# Designing a nanobody against a bacterial PqqD family protein

The target is a bacterial PqqD family protein.

Target sequence: MEQYPLKSKDTAHRTLGEEAVVVNFQSSFFYHLNPVGTFIWEHCDGEHTVAQIAAALTAEYQVTTQEAAQDCRQFIGELVTEGLLNWRSPRES

Starting nanobody, numbered sequentially along the chain: EVQLVESGGGLVQTGDSLRLSCAASGSLSYRAIWAWFRQAPGKQRELVARVGIFNELQYADFAKVRFTISRDTAKQTVYLQMSSLRPEDTAVYYCAVRDGSDEYWGQGTQVTVSS

Backbone model:
Amino acid sequence: MEQYPLKSKDTAHRTLGEEAVVVNFQSSFFYHLNPVGTFIWEHCDGEHTVAQIAAALTAEYQVTTQEAAQDCRQFIGELVTEGLLNWRSPRES
Amino acid sequence: EVQLVESGGGLVQTGDSLRLSCAASGSLSYRAIWAWFRQAPGKQRELVARVGIFNELQYADFAKVRFTISRDTAKQTVYLQMSSLRPEDTAVYYCAVRDGSDEYWGQGTQVTVSS
């Protein structure tokens, strides 16, 4: 099942250069994302699947598609658990 | 069999700094997530800071200005630099690591901040 990660409306974020800072209003936790994490974060707009984000990452950073998919899924899953991202429902086909 | 050993705790005065270290004795994957938690007497254990798979840093609100988490992957060691310490920071500080489905905890190091 393909899922579309979407930035939570309960966050504030700002990207300076290649690194983002994110604040979760509900938890008051602060997050600093390095360039790879920021790249993934910027694609979490509800319009990209995890697989599409992984493909973009392999194009940018020359990692294997399997490694990118696994690492993206773990990272995005952590951010969903932290309330920074939500899963948008799968599209009807 | 990963074991975590914290060090660097102690008794300090308000305004002092301390650096906590936590070293792993076994092999961890590059996907391991490292964290510091603390627990004061009579309170629930709470997250202080975490460093994740892409070196993303997460901080509790009380820690965001005064504490810095960092990781040395080659030494399998995580650090917590604590500055401007306050009596409210008095707690046992625990190192934790999650590597896939495996979760490891240190025995904790006491930090006591006197007024």

All structures and binding outcomes here are computed, and none has been measured.

## CDR2 and the target's helices

Round 1 makes the swap I53L in the binder's CDR2, and the predicted gain is large. I53 lies against D71 and F75 on a target helix, while L53 lies against D71 and Q74. Farther away, binder Y59 picks up packing on target F30 as binder D61 loses it. Leucine is the same size as isoleucine but branches farther from the backbone, so shape is the likely explanation. This design becomes the template, the running best on which the next swaps are made.

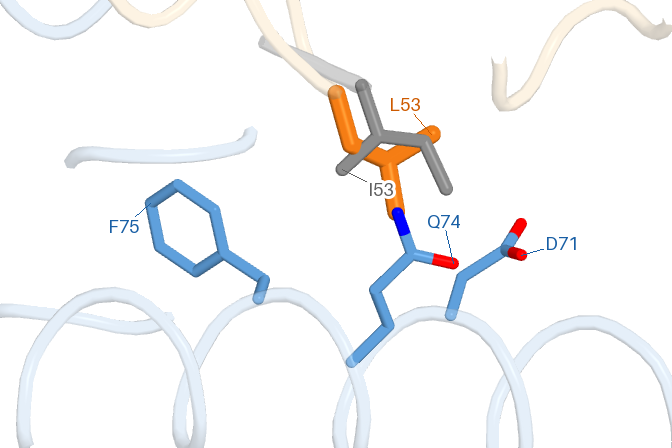
I53L beside target D71, Q74 and F75, with the old side chain in gray, the new one in orange and target residues in blue. Each close-up shows one of several predicted models, with close polar atoms joined by dashes; the text counts only contacts that most of the models share.

Round 2 tries L53Y at the same position and underperforms badly in silico. Leucine's packing on target D71 and Q74 gives way to a complex that cannot be modelled reliably. A rigid phenol ring may be too much bulk this close to the helix.

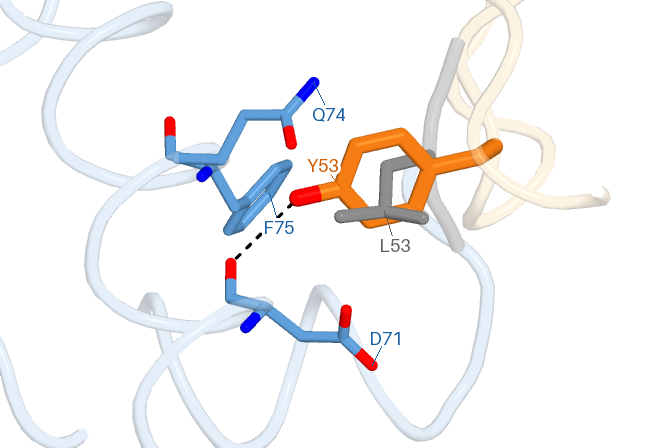
L53Y with target D71, Q74 and F75.

Round 3 combines R31S in CDR1 with L53I/F54L/L57Y in CDR2, a set predicted to be very harmful. In the template, binder R31, L53 and F54 all meet target D71, and binder L57 pairs with target H32. The variant has no dependable placement. Undoing round 1 probably contributes, but the loss cannot be divided among the swaps.

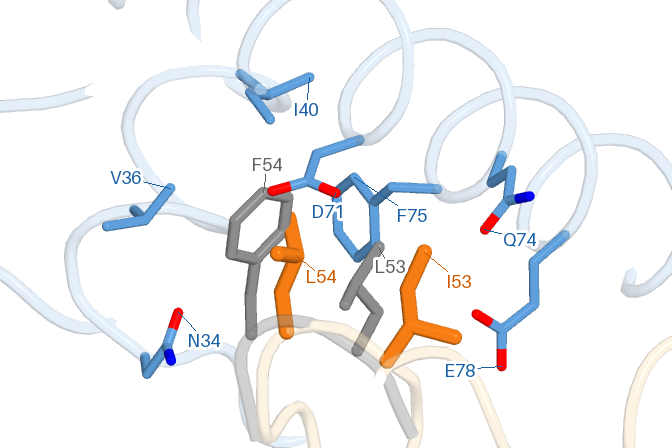
F54L and L53I near target V36, I40, D71, Q74 and F75.

In round 4, F54M in CDR2 is predicted to bind more weakly. F54 spans target V36, I40, D71 and F75. Methionine keeps D71, F75 and the backbone hydrogen bond to target N34, but gives up V36 and I40. Binder R31 also loses its backbone hydrogen bond to target Q74, and binder E56 leaves target L33. A broad ring seems to fill this largely hydrophobic site better than a thin, flexible chain.

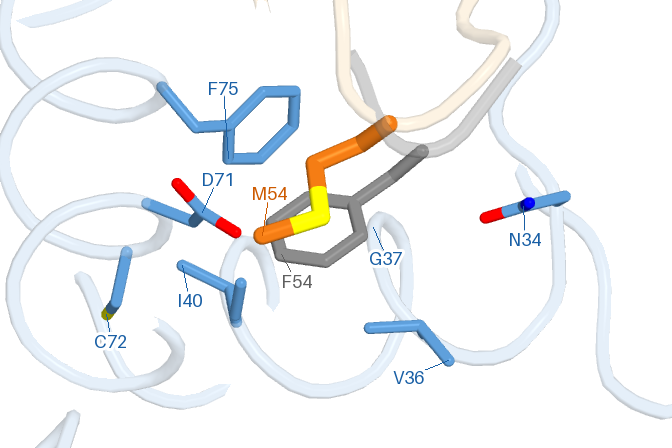
F54M among target N34, V36, I40, D71 and F75.

## The strand edge and the acidic helix

L57F, the CDR2 swap in round 5, gives a large predicted loss. L57 makes a backbone-to-backbone hydrogen bond with H32 on a target strand and also rests against that residue. With phenylalanine, no trustworthy binding mode emerges. Although either residue could supply the backbone bond, the ring may not fit where the chains come together.

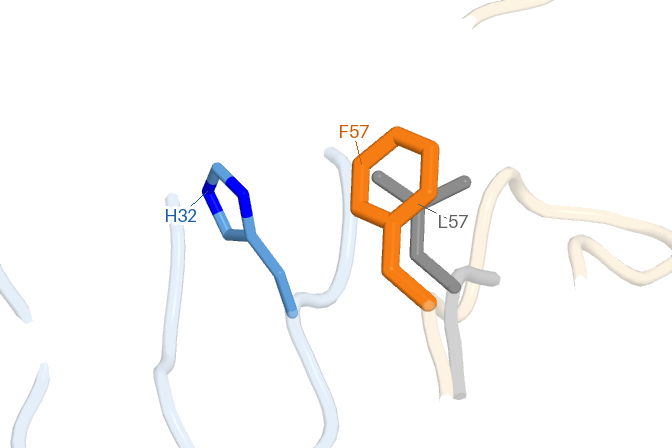
L57F next to target H32.

Round 6 brings R31G to CDR1 and is predicted to bind far more weakly. R31 forms a salt bridge with target D71, hydrogen bonds to Q70, makes a backbone hydrogen bond with Q74 and lies along both glutamines. The glycine variant cannot be placed with confidence. It probably suffers from losing both the charge and the long side chain, and glycine may also loosen the loop.

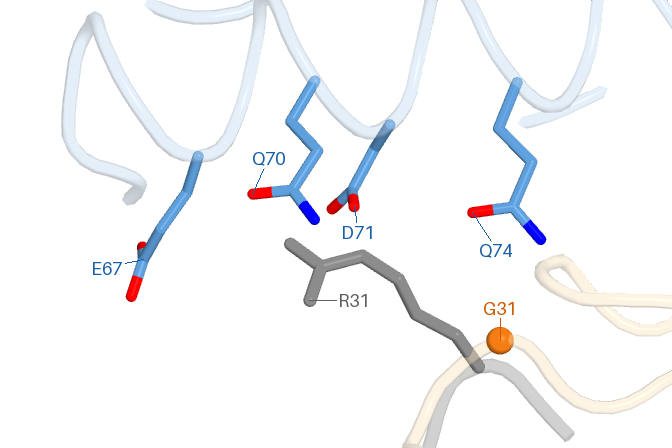
R31G opposite target E67, Q70, D71 and Q74.

With N55R in CDR2, round 7 falls well short of the template in silico. The compact N55 sits against target N34, whereas the arginine variant yields no reliable complex. Crowding or a changed loop shape could be responsible, but there are no new contacts to judge by.

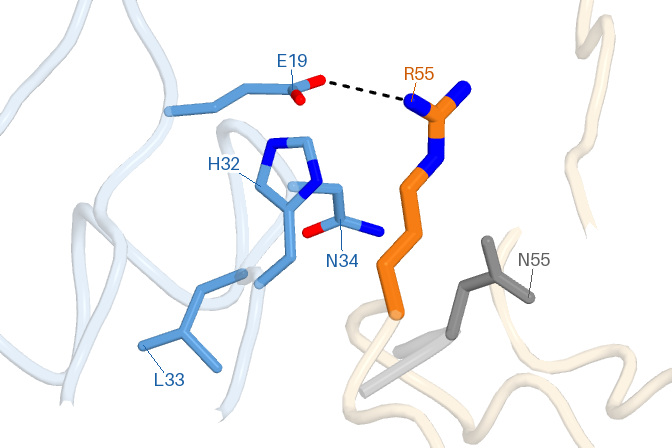
N55R near target E19, H32, L33 and N34.

Round 8 changes the next CDR2 residue with E56S, which is predicted to be helpful. E56 touches target L33 and F75, but it also holds a negative charge close to target E78. Serine keeps only the F75 contact. Relief of the repulsion plausibly outweighs the lost packing, so a residue can improve an interface while touching less of it. E56S joins the template.

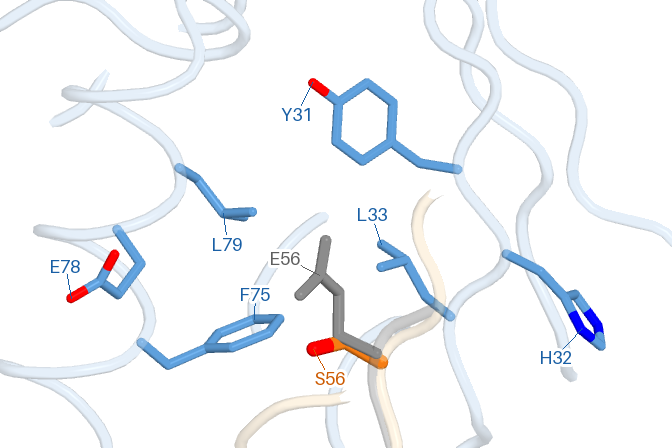
E56S with target L33, F75 and E78.

Round 9, Y59R at the end of CDR2, comes out as a predicted loss. The backbone of Y59 pairs with that of target F30, while arginine leans on F29 instead and the whole binder shifts. Binder L53 and F54 make new backbone bonds to target N34, and F54 reaches G37. In exchange, binder Y30 loses its packing on target D71 and binder R31 lets go of Q74. The strand pairing may therefore help align even the distant CDR1.

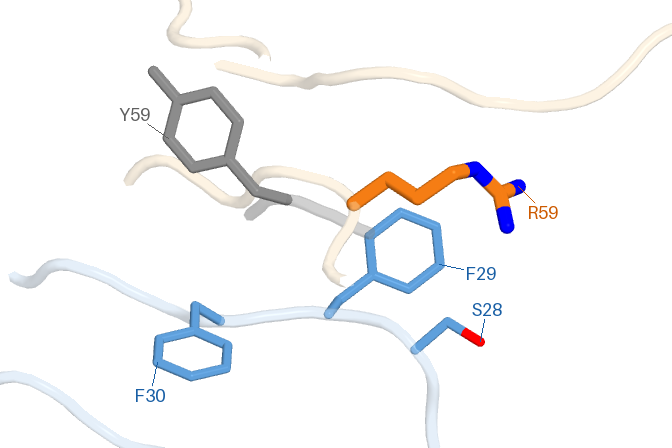
Y59R along target S28, F29 and F30.

Round 10 moves to CDR3 with R98Y, which underperforms in silico. R98 forms a salt bridge with target E78 in the starting design, though it only grazes that residue in the current template. Tyrosine makes no lasting contact. So little packing changes that longer-range attraction to the acidic helix seems the likelier thing lost.

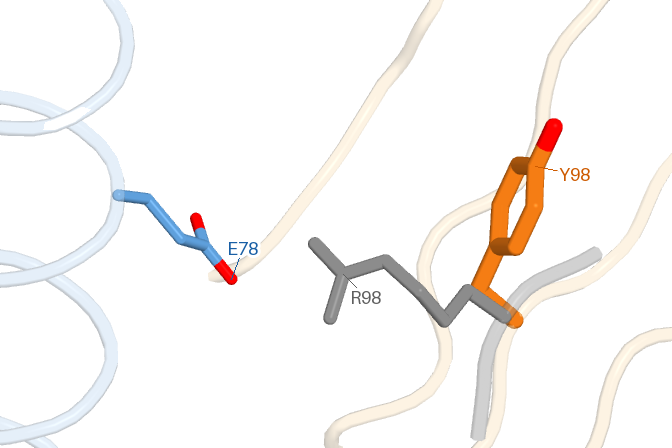
R98Y and target E78.

Round 11 rewrites CDR2 with L53Y/S56N/L57N/Y59L, and predicted binding is much weaker. The old residues cover both surfaces: binder L53 and S56 meet the helix around target F75, while L57 and Y59 pair with target H32 and F30. No credible arrangement replaces those contacts. L53Y was very harmful alone in the predictions and could be enough, which leaves the other swaps unjudged.

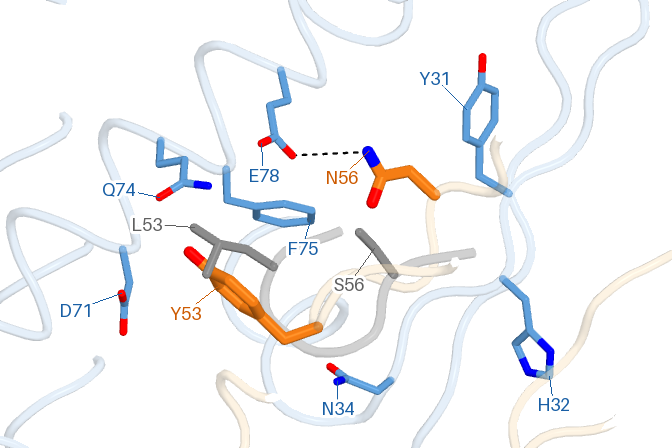
L53Y and S56N near target Y31, H32, D71, Q74 and F75.

## Around target Y31 and the flanking loops

In round 12, G52F in CDR2 outperforms the template in silico. Glycine has no persistent contact with the target, but phenylalanine reaches target Y31, E78 and E82, and binder S56 now touches target L33. The ring appears to fill unused space between strand and helix. Glutamates can be packing partners too, since each has a short hydrocarbon stretch behind its charged tip. G52F is carried forward.

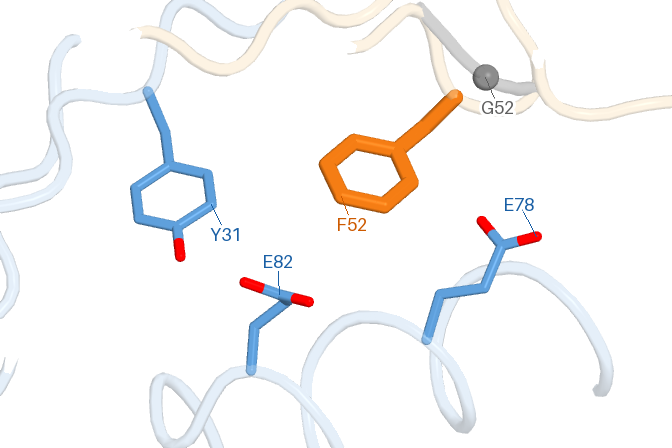
G52F facing target Y31, E78 and E82.

Round 13 tests Y30R in CDR1, and it is predicted to be harmless, with no clear gain. Tyrosine hydrogen bonds to target D71 and rests against it, while arginine forms a salt bridge with the same residue. These look like comparable ways of engaging an aspartate. The template keeps Y30.

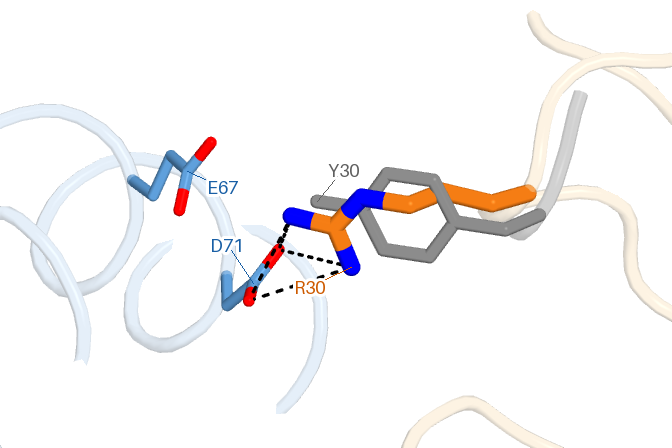
Y30R beside target E67 and D71.

S101D, in CDR3, leaves predicted binding essentially unchanged in round 14. Neither serine nor aspartate holds a contact with the target, so the added charge is presumably too remote to matter. The swap is not adopted in this round.

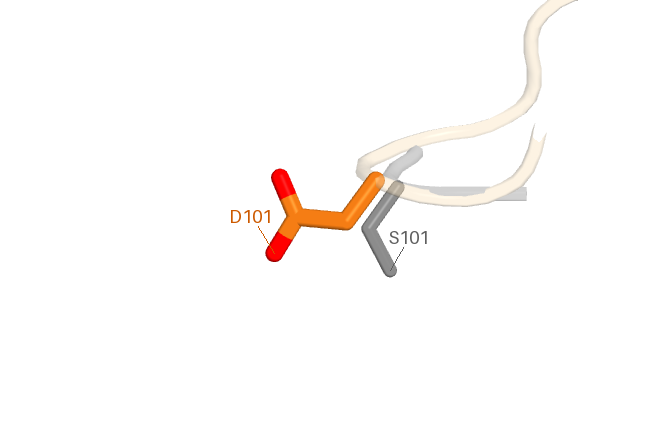
S101D, with no target residue close enough to draw.

Round 15 puts Q58W into CDR2, for a large predicted loss. Q58 lies against target F29 and Y31 and hydrogen bonds to Y31 and E82. Tryptophan touches Y31 and E82 but makes neither bond. Binder F52 also loses those residues, and binder S56 loses target L33. New contacts from binder F52, F54 and D61 to target F75, G37 and S28, respectively, evidently do not compensate. The indole probably both removes a well-matched amide and crowds its neighbour.

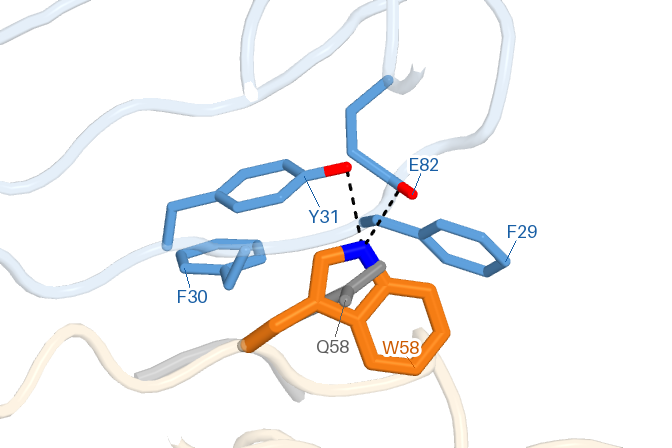
Q58W among target F29, F30, Y31 and E82.

Round 16 applies I33L/F54L/Q58A/Y59Q across CDR1 and CDR2 and is predicted to be strongly harmful. Binder L33 still meets target E78, and Q59 preserves the backbone pairing with target F30. However, L54 no longer reaches target I40 or D71, and A58 cannot hydrogen bond to Y31 or E82. Binder F52 gains target F75, and L53 gains a backbone bond to E78. The losses at 54 and 58 echo earlier rounds and are reasonable suspects, though neither is isolated here.

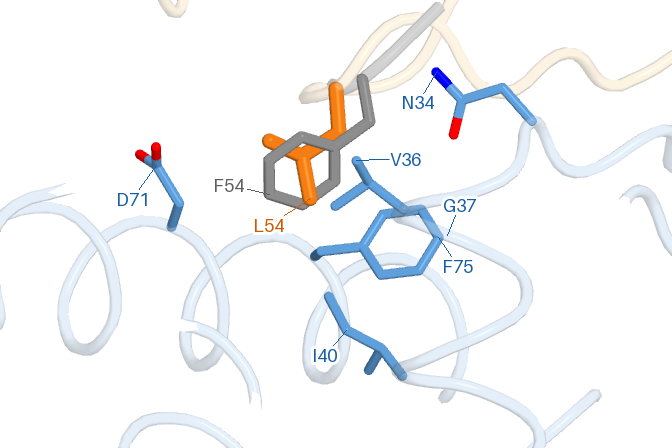
F54L with target N34, V36, I40, D71 and F75.

## CDR1 and the acidic rim

Round 17 makes Y30R/I33S/L53A/S101D, spread over all three CDRs, and the design is predicted to bind more weakly. R30 again forms a salt bridge with target D71, and D101 stays clear of the target. S33 gives up isoleucine's contact with target E78. Where L53 covered target D71, Q74 and F75, alanine only brushes Q74 and E78, and the salt bridge from binder R50 to target E82 disappears. Since Y30R and S101D were each neutral alone, suspicion falls on I33S, L53A or the combination.

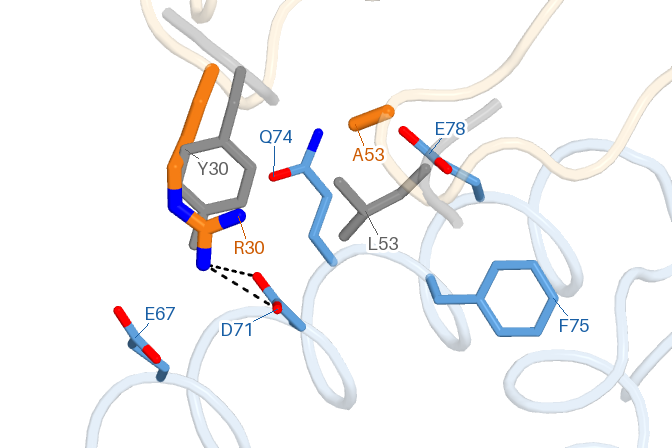
L53A and Y30R along target E67, D71, Q74, F75 and E78.

Round 18 makes Y30R/I33S/W34S/S101D in CDR1 and CDR3, and this design is predicted to bind more tightly. R30 bridges to target D71 and S33 leaves target E78, as before. Binder positions 34 and 101 have no stable target contact before or after. Meanwhile CDR2 settles differently: F52 trades target E82 for F75 and L79, F54 adds G37, and S56 loses L33 and F75.

The only differences from round 17 are that L53 stays and W34 becomes serine. Keeping the leucine probably matters, and removing the tryptophan may let the loops repack, but no single swap can take the credit. All four enter the template.

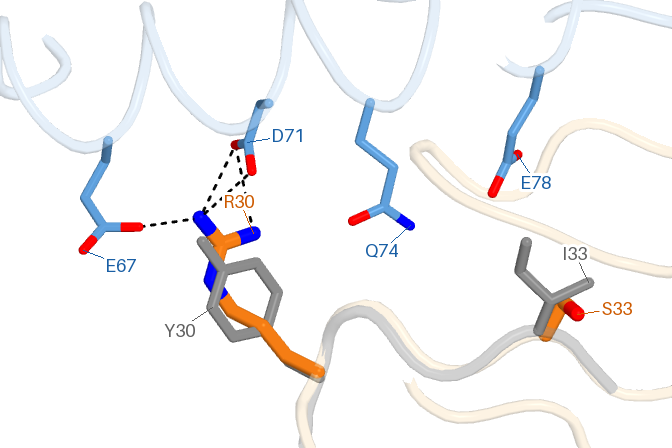
Y30R and I33S opposite target E67, D71, Q74 and E78.

Round 19 tries R30K in CDR1 and roughly ties with the template in silico. The salt bridge moves from target D71 to E67, about a helical turn away. This acidic stretch seems to accept either positive side chain, and the template retains R30.

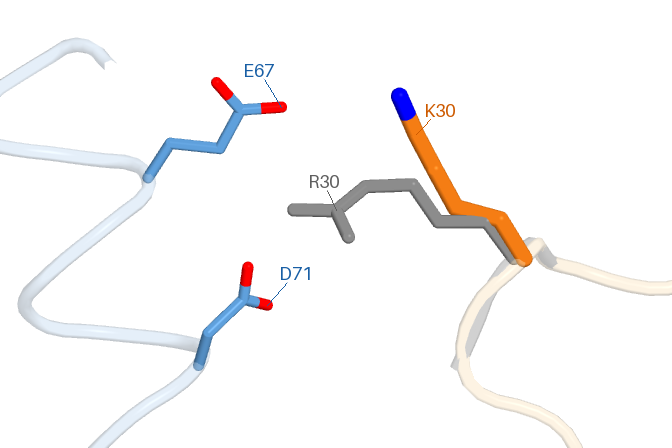
R30K with target E67 and D71.

## The interface as a whole

The best design is the one from round 18, which is predicted to bind far more tightly than the starting nanobody. It carries Y30R/I33S/W34S/G52F/I53L/E56S/S101D.

Final sequence: EVQLVESGGGLVQTGDSLRLSCAASGSLSRRASSAWFRQAPGKQRELVARVFLFNSLQYADFAKVRFTISRDTAKQTVYLQMSSLRPEDTAVYYCAVRDGDDEYWGQGTQVTVSS

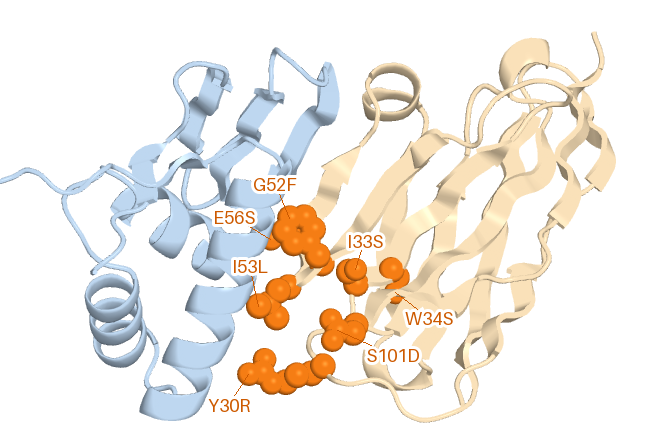
The final complex, with the target in pale blue, the binder in pale orange and side chains that differ from the start as orange spheres.

The predictions favor a hydrophobic run in CDR2 with a particular shape at each position. Binder F52 covers target Y31, F75, E78 and L79, L53 fits against D71, Q74 and F75, and F54 reaches across to V36 and I40. Leucine does much better at 53 than isoleucine or tyrosine, and phenylalanine beats methionine at 54.

Along the target strand, they favor backbone pairing from binder L57 and Y59 to target H32 and F30, with the amide of binder Q58 bonding to target Y31 and E82. Facing the acidic helix, they favor positive charge: binder R31 pairs with target D71, R50 pairs with E82, and arginine is preferred to tyrosine at 98. Position 30 is more forgiving, with arginine about equal to tyrosine or lysine.

The things to avoid, by these predictions, are a negative charge at binder 56 near target E78, aromatic bulk at 53, 57 or 58, arginine at 55 or 59, and removing the side chain at 31.